# Designing a minibinder for a DNA repair methyltransferase

How can a small protein cover an exposed hydrophobic patch while accommodating the charged arginines around it? That is the problem posed by this site on methylated-DNA--protein-cysteine methyltransferase from Cyclobacteriaceae.

Target sequence: MKKSMVISSPLGNIRLVSEDDYLLACLFTEDHESNDSSSSFLLEVKDQLDAYFRGDLRIFDIQVGIGGTDFQKAVWMEINKIPFGSTATYQEIAKALGKPKSVRAVGMANRSNPLLIVIPCHRIIAQSGELRGYAGGLWRKLKLLQHESRDKPGNPYSLGF

Starting binder, 92 residues: MKKNKPRKFDVGIMLPNDEFLEFEAEINIYADSAKAELLKLAKKEIEKQGFTLEKDKIYQLGVFYVDDFDGFKYYIVFDANLNILYADEDEE

Predicted starting complex, target first:
Amino acid sequence: MKKSMVISSPLGNIRLVSEDDYLLACLFTEDHESNDSSSSFLLEVKDQLDAYFRGDLRIFDIQVGIGGTDFQKAVWMEINKIPFGSTATYQEIAKALGKPKSVRAVGMANRSNPLLIVIPCHRIIAQSGELRGYAGGLWRKLKLLQHESRDKPGNPYSLGF
Amino acid sequence: MKKNKPRKFDVGIMLPNDEFLEFEAEINIYADSAKAELLKLAKKEIEKQGFTLEKDKIYQLGVFYVDDFDGFKYYIVFDANLNILYADEDEE
């Protein structure tokens, strides 16, 4: 049975969708906050997202149920290997997949990620260092990257969300 | 001025079988009809390459700046009838 809720975050509202304790979607939305979900699973996802934004969580422990093509899933699995506070280029992901000429296809698969933040597609940047394509908008991609780079030991300017 | 003028873009199409088609198109990307035009061009290219739009499958389209392999202007998900299932909002 599919369940859904809309939660608030420092970067705007997020729609969460689950089925049988598997997260299917985590996407920014203009929809109003909704607390009609009674799912303990979705509430746990919310608690982890809240902790992430506070700077208290770097690794999500959430079961995910992602539909997509074999290529999309392969890309998302490689993206998921990128640690908090690190980045990778689209070319590096394409190379890791054994398809070094498929950079644009990697970019499209990255953009189609249904689980923003949890699968960290915001950590993929252009070889030039520029930010490109993010389902939540580039301003959110920038904010997420700034959040992850500022959470260093001893940094007096770490401002969390 | 520049926003009212067609320009060259590269268009990429991800097929449900993981084939990636790529072609150049000259499009006024800021026109209200741009998304509809892109889908018609995508259909034409898919058929030109010997593929058929399959019922119950989804297709993905990206518009890329020429000489830029990492970025795209539009991302569109569509079905065999050219209905848009998802598209980036034009913030311009």

Every structure and effect described here comes from a computed assessment of the interface, not from measurement.

At the start, binder M14, F20 and F64 cover a patch formed by target F71, A105 and M108. Binder D10 and E22 pair with target R104, D68 with target R132, and D88 with target R111. Each trial modifies the template, the best design so far, and is compared with it.

## The arginines and the central patch

What happens with D10H, F69W and D70N in the binder? The changes are predicted to impair binding and are dropped. H10 hydrogen-bonds to target R104 in place of a salt bridge, W69 moves to target R132, and N70 keeps target Y90 but loses A126 and Q127. Backbone hydrogen bonds from binder Y65 and D68 to R104 also vanish, so a looser hold on that arginine may contribute.

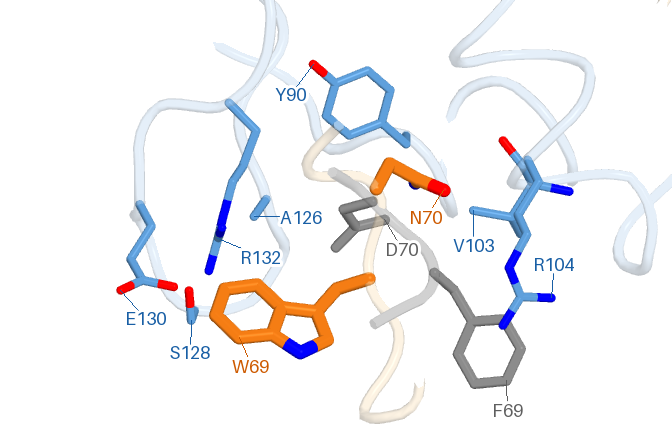
Binder changes D70N and F69W, with old side chains gray and new ones orange, near target residues in blue, including Y90, R104 and R132. Dashes in these pictures mark polar contacts in a single prediction; the text counts only contacts that most of the models share.

What do the aromatic swaps F64W and Y86F do? They are predicted to improve binding, and both enter the template. W64 lies against target R104 and M108, as F64 does, while F86 rests against target R111 instead of hydrogen-bonding to it. The larger indole may cover the methionine and arginine more fully, though neither change is tested alone.

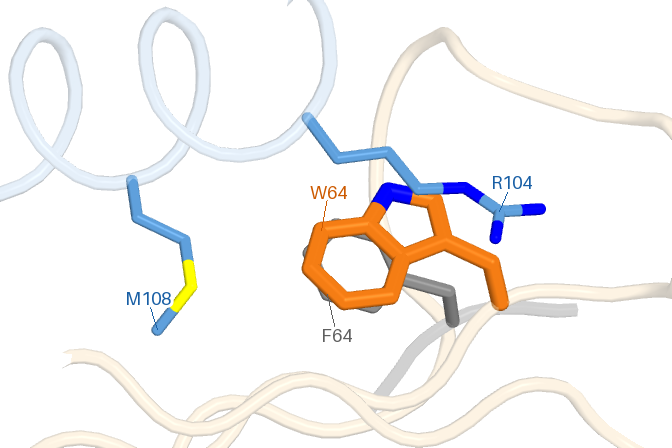
Binder change F64W beside target R104 and M108.

How does the binder fare with Q60N and D68E? Predicted binding is impaired, so the template stands. Binder position 60 only grazes the target before and after. E68 keeps the backbone hydrogen bond to target R104 but loses the salt bridge to R132, suggesting that the longer acid places its charge less well.

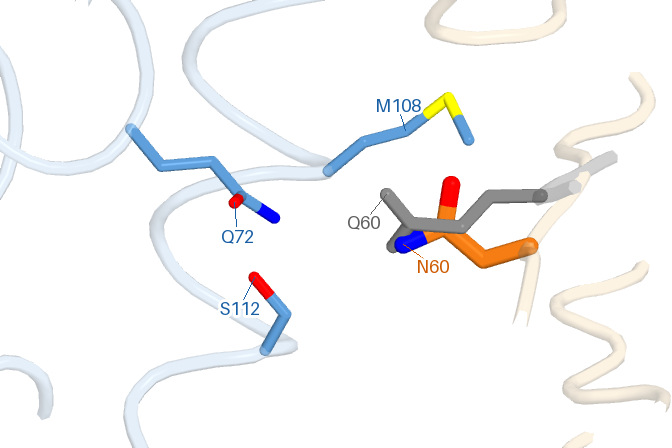
Binder change Q60N with target Q72, M108 and S112.

## The second strand and the loops

What follows from D18T and D90E? The pair is predicted to impair binding and is set aside. Binder D18 hydrogen-bonds to target T69 and the backbone of target D70 and F71. T18 still touches T69 and F71 but makes none of those bonds. That is the likelier cause, since binder position 90 hardly reaches the target.

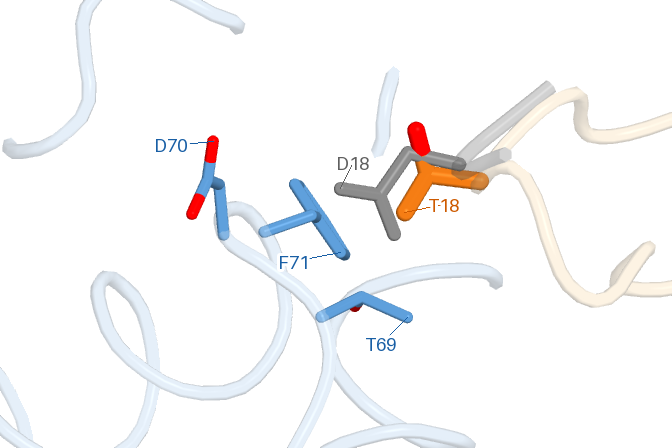
Binder change D18T beside target T69, D70 and F71.

What if F69W comes with D70V in the binder? This is expected to impair binding, and neither is kept. W69 retains target R104 but loses V103. V70 sits against target Y90, A126 and R132 without the aspartate's hydrogen bonds to Q127 and R132, so nonpolar contact may be a poor substitute here.

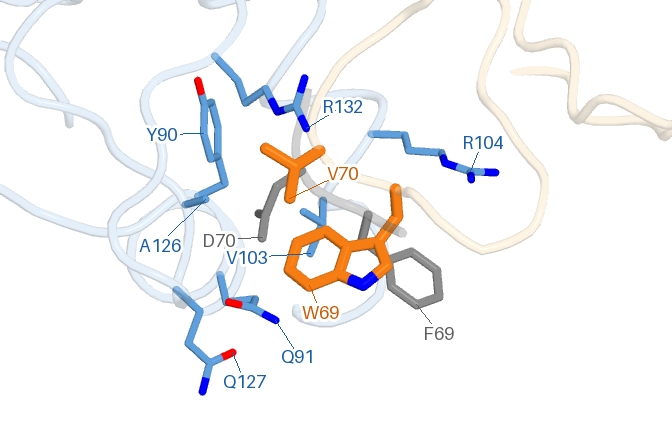
Binder changes D70V and F69W among target Y90, V103, R104, Q127 and R132.

What is the effect of F20V, D88G and D90S? They are predicted to impair binding severely and are discarded. In the template, F20 contacts target R104, A105 and M108, D88 pairs with target R111, and D90 is peripheral. The variant cannot be placed reliably on the target, so its contacts are unknown, but removing a central ring is a plausible cause.

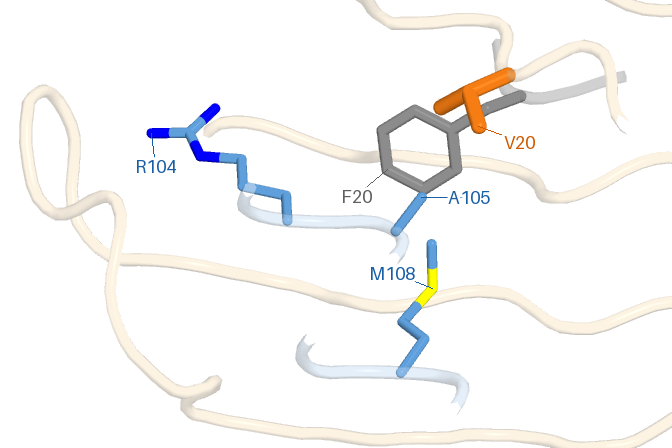
Binder change F20V with target R104, A105 and M108.

Where do Q60T, F69V and F72P lead? Together they improve predicted binding and are carried forward. V69 keeps target V103 while releasing R104, and T60 remains marginal. P72 lies against target G107 and M108, whereas F72 touches R111 and G133. The backbone hydrogen bond to target R132 passes from binder D70 to G71. Proline may settle the loop into a better shape, but its share cannot be separated.

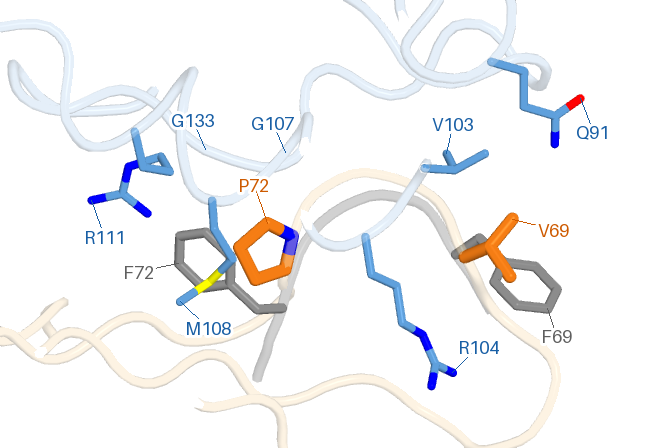
Binder changes F72P and F69V near target V103, R104, G107, M108 and R111.

What comes of M14Y, D18H and Y75W? Modelled binding is greatly impaired, and the template stays. Y14 keeps target F71 but leaves A105 and M108 for T69 and Q72. H18 touches only target T69, losing the aspartate's hydrogen bonds, and W75 contacts target S112 without bonding to it. The larger side chains seem to sacrifice both hydrophobic coverage and polar anchoring.

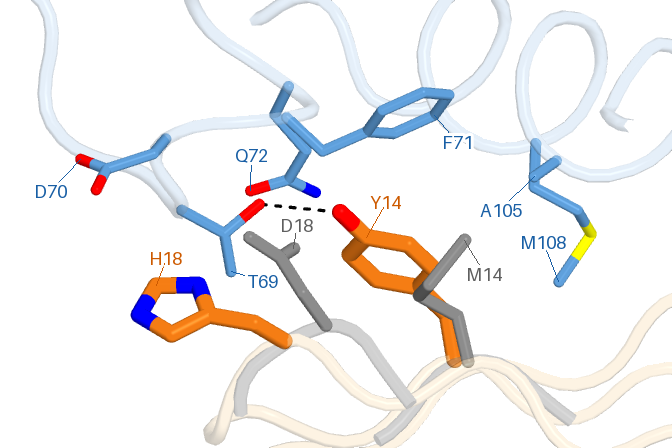
Binder changes M14Y and D18H near target T69, F71, Q72, A105 and M108.

## Around target R111 and S112

Do Y75F and D88N make a difference? Predicted binding is about the same, so they are not adopted. F75 stays against target M108 and R111 but lacks the hydroxyl that bonds to S112. N88 trades the salt bridge with target R111 for hydrogen bonds to R111 and the Y134 backbone, which may compensate.

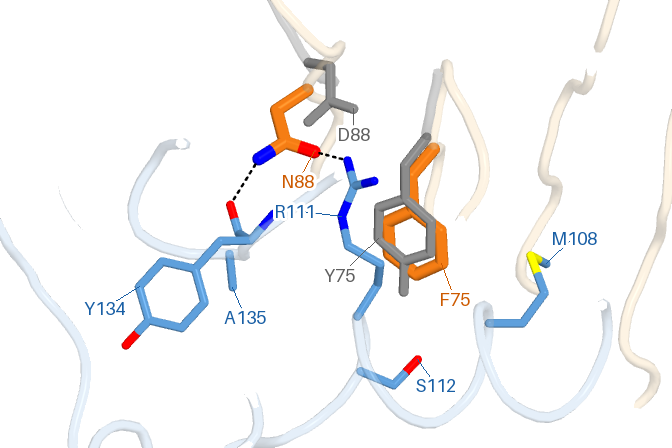
Binder changes Y75F and D88N with target M108, R111, S112 and Y134.

And if Q49N joins Y75F and D88N? Again no real change in binding is predicted, and the template is retained. Binder position 49, in the helix, has no lasting target contact either way. F75 touches target M108, R111 and S112, while N88 bonds to R111 but not Y134, suggesting that the Y134 bond matters little.

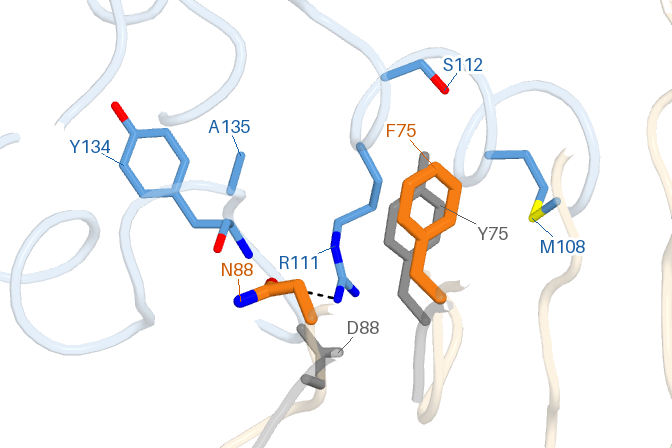
Binder changes Y75F and D88N near target M108, R111, S112, Y134 and A135.

What about D67G with D88N? Computed binding holds level, and neither enters the template. Binder position 67 only brushes target R104 in both forms. Here N88 scarcely reaches target R111, which suggests that the D88 salt bridge is dispensable even without replacement hydrogen bonds.

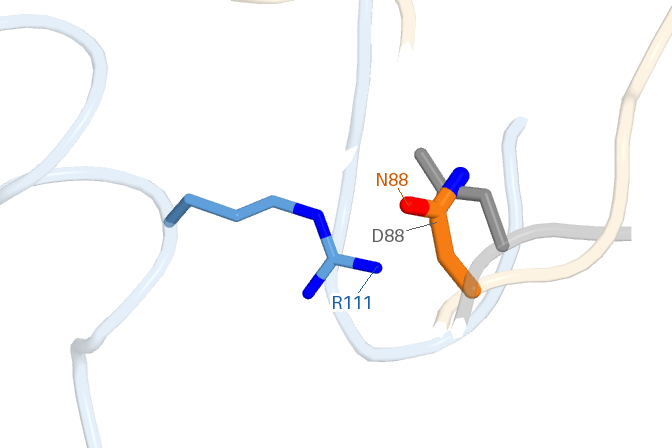
Binder change D88N beside target R111.

How do Y75F and V77M, both on the fourth strand, perform? They leave predicted binding essentially unchanged and are not kept. Neither V77 nor M77 steadily engages the target. F75 again preserves contact with target M108 and R111 without hydrogen-bonding to S112, so the hydroxyl appears optional.

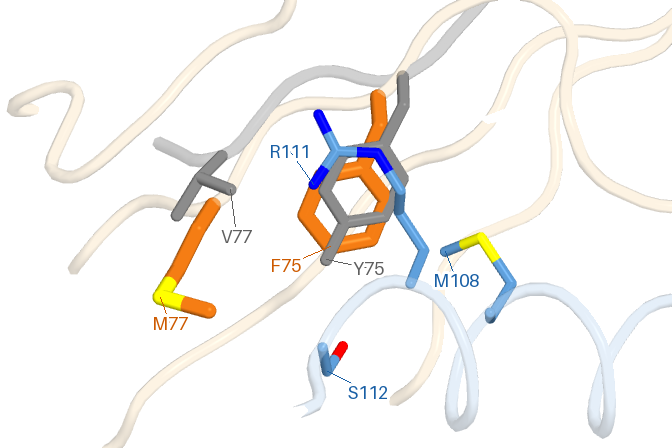
Binder changes Y75F and V77M with target M108, R111 and S112.

## Around target Y90 and M108

What results from P16A and D70L in the binder? They are predicted to impair binding sharply and are rejected. Position 16 skims target T69 either way. L70 keeps target Y90 and A126 and adds R132, but binder D18 loses its packing against target T69, as does P72 against target G107. Losing an acid near R132, loosening the loop before D18, or both may be responsible.

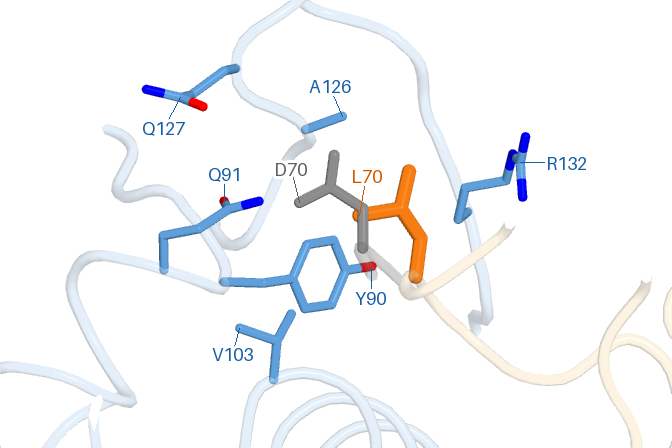
Binder change D70L among target Y90, A126, Q127 and R132.

How does the interface respond to G62N and E91V? A large impairment of binding is predicted, so the template remains. Binder position 91 has no persistent contact before or after. N62 presses against target M108, which the glycine hardly touches, while binder M14, F20 and Y75 lose target A105, R104 and M108, respectively. A polar side chain here probably crowds the hydrophobic center.

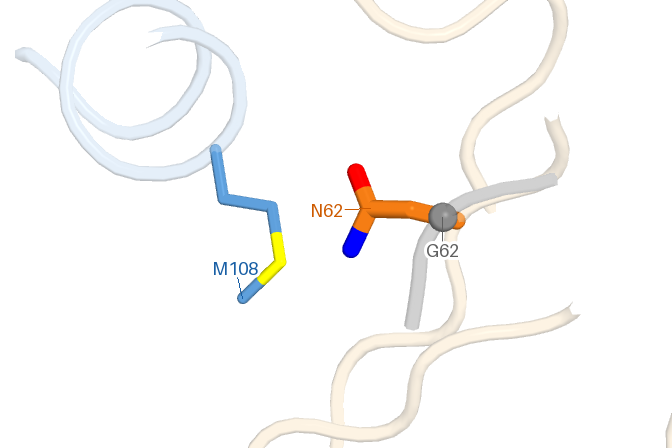
Binder change G62N beside target M108.

What do F20R and D88E bring? They impair predicted binding and are left behind. E88 preserves the salt bridge to target R111. R20 hydrogen-bonds to target S102 and still touches A105, but gives up R104 and M108. A positive side chain likely suits this hydrophobic spot beside an arginine less well than a ring does.

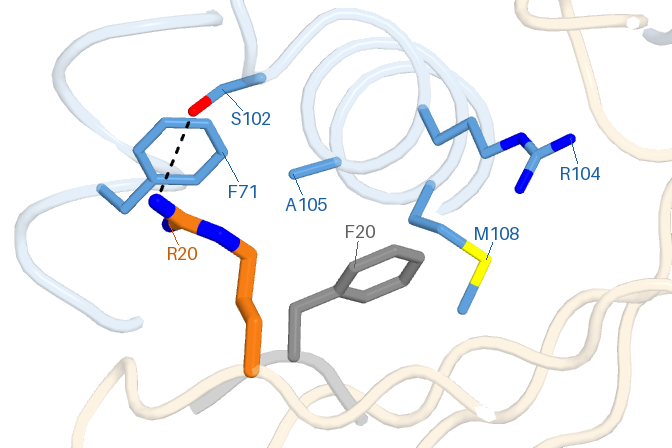
Binder change F20R near target S102, R104, A105 and M108.

What happens when the binder takes D70E and Y75F? Binding is expected to stay much the same, and the template is unchanged. E70 keeps target Y90 and A126 and adds a hydrogen bond to the Q127 backbone, while F75 touches target S112 without bonding to it. The site appears to accept either acid at binder position 70.

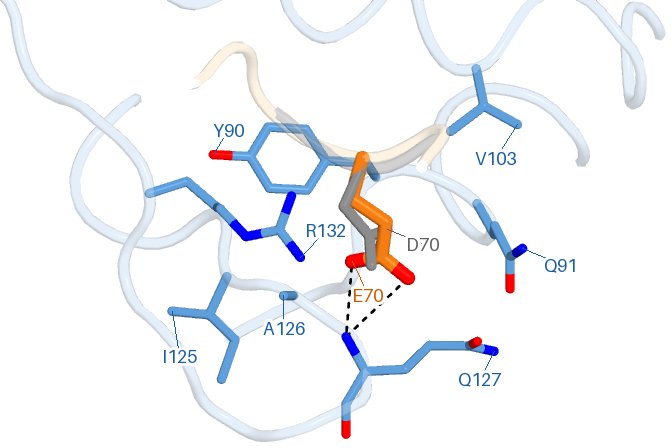
Binder change D70E among target Y90, A126, Q127 and R132.

## The whole interface

The best design carries Q60T, F64W, F69V, F72P and Y86F. It is predicted to bind far better than the start, with a confidently modelled interface.

Final sequence: MKKNKPRKFDVGIMLPNDEFLEFEAEINIYADSAKAELLKLAKKEIEKQGFTLEKDKIYTLGVWYVDDVDGPKYYIVFDANLNILFADEDEE

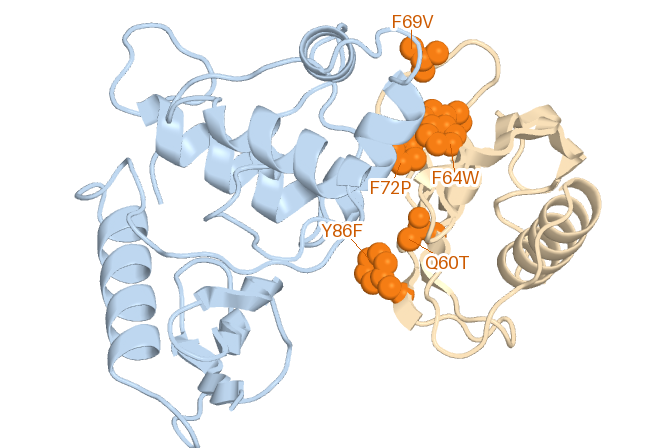
The final complex, with the target pale blue, the binder pale orange and side chains that differ from the start as orange spheres.

What does this target want from a binder? The predictions favor a hydrophobic center, with binder M14, F20, W64 and tyrosine or phenylalanine at 75 covering target F71, A105, M108 and the neighboring arginines, and with G62 leaving room. In the adjoining loop they favor compact V69 and P72, tested only together with T60.

Around that center they favor acids: binder D10 and E22 at target R104, D68 at target R132, D18 at the target's T69 to F71 stretch, and aspartate or glutamate at 70 beside target Y90. The charge of binder D88 and the hydroxyl of Y75 look optional.

The predictions argue against valine or arginine at binder position 20, asparagine at 62, tryptophan at 69, a longer acid at 68, and neutral residues at 18 or 70. Each of these comes with other changes, so its individual cost remains an inference.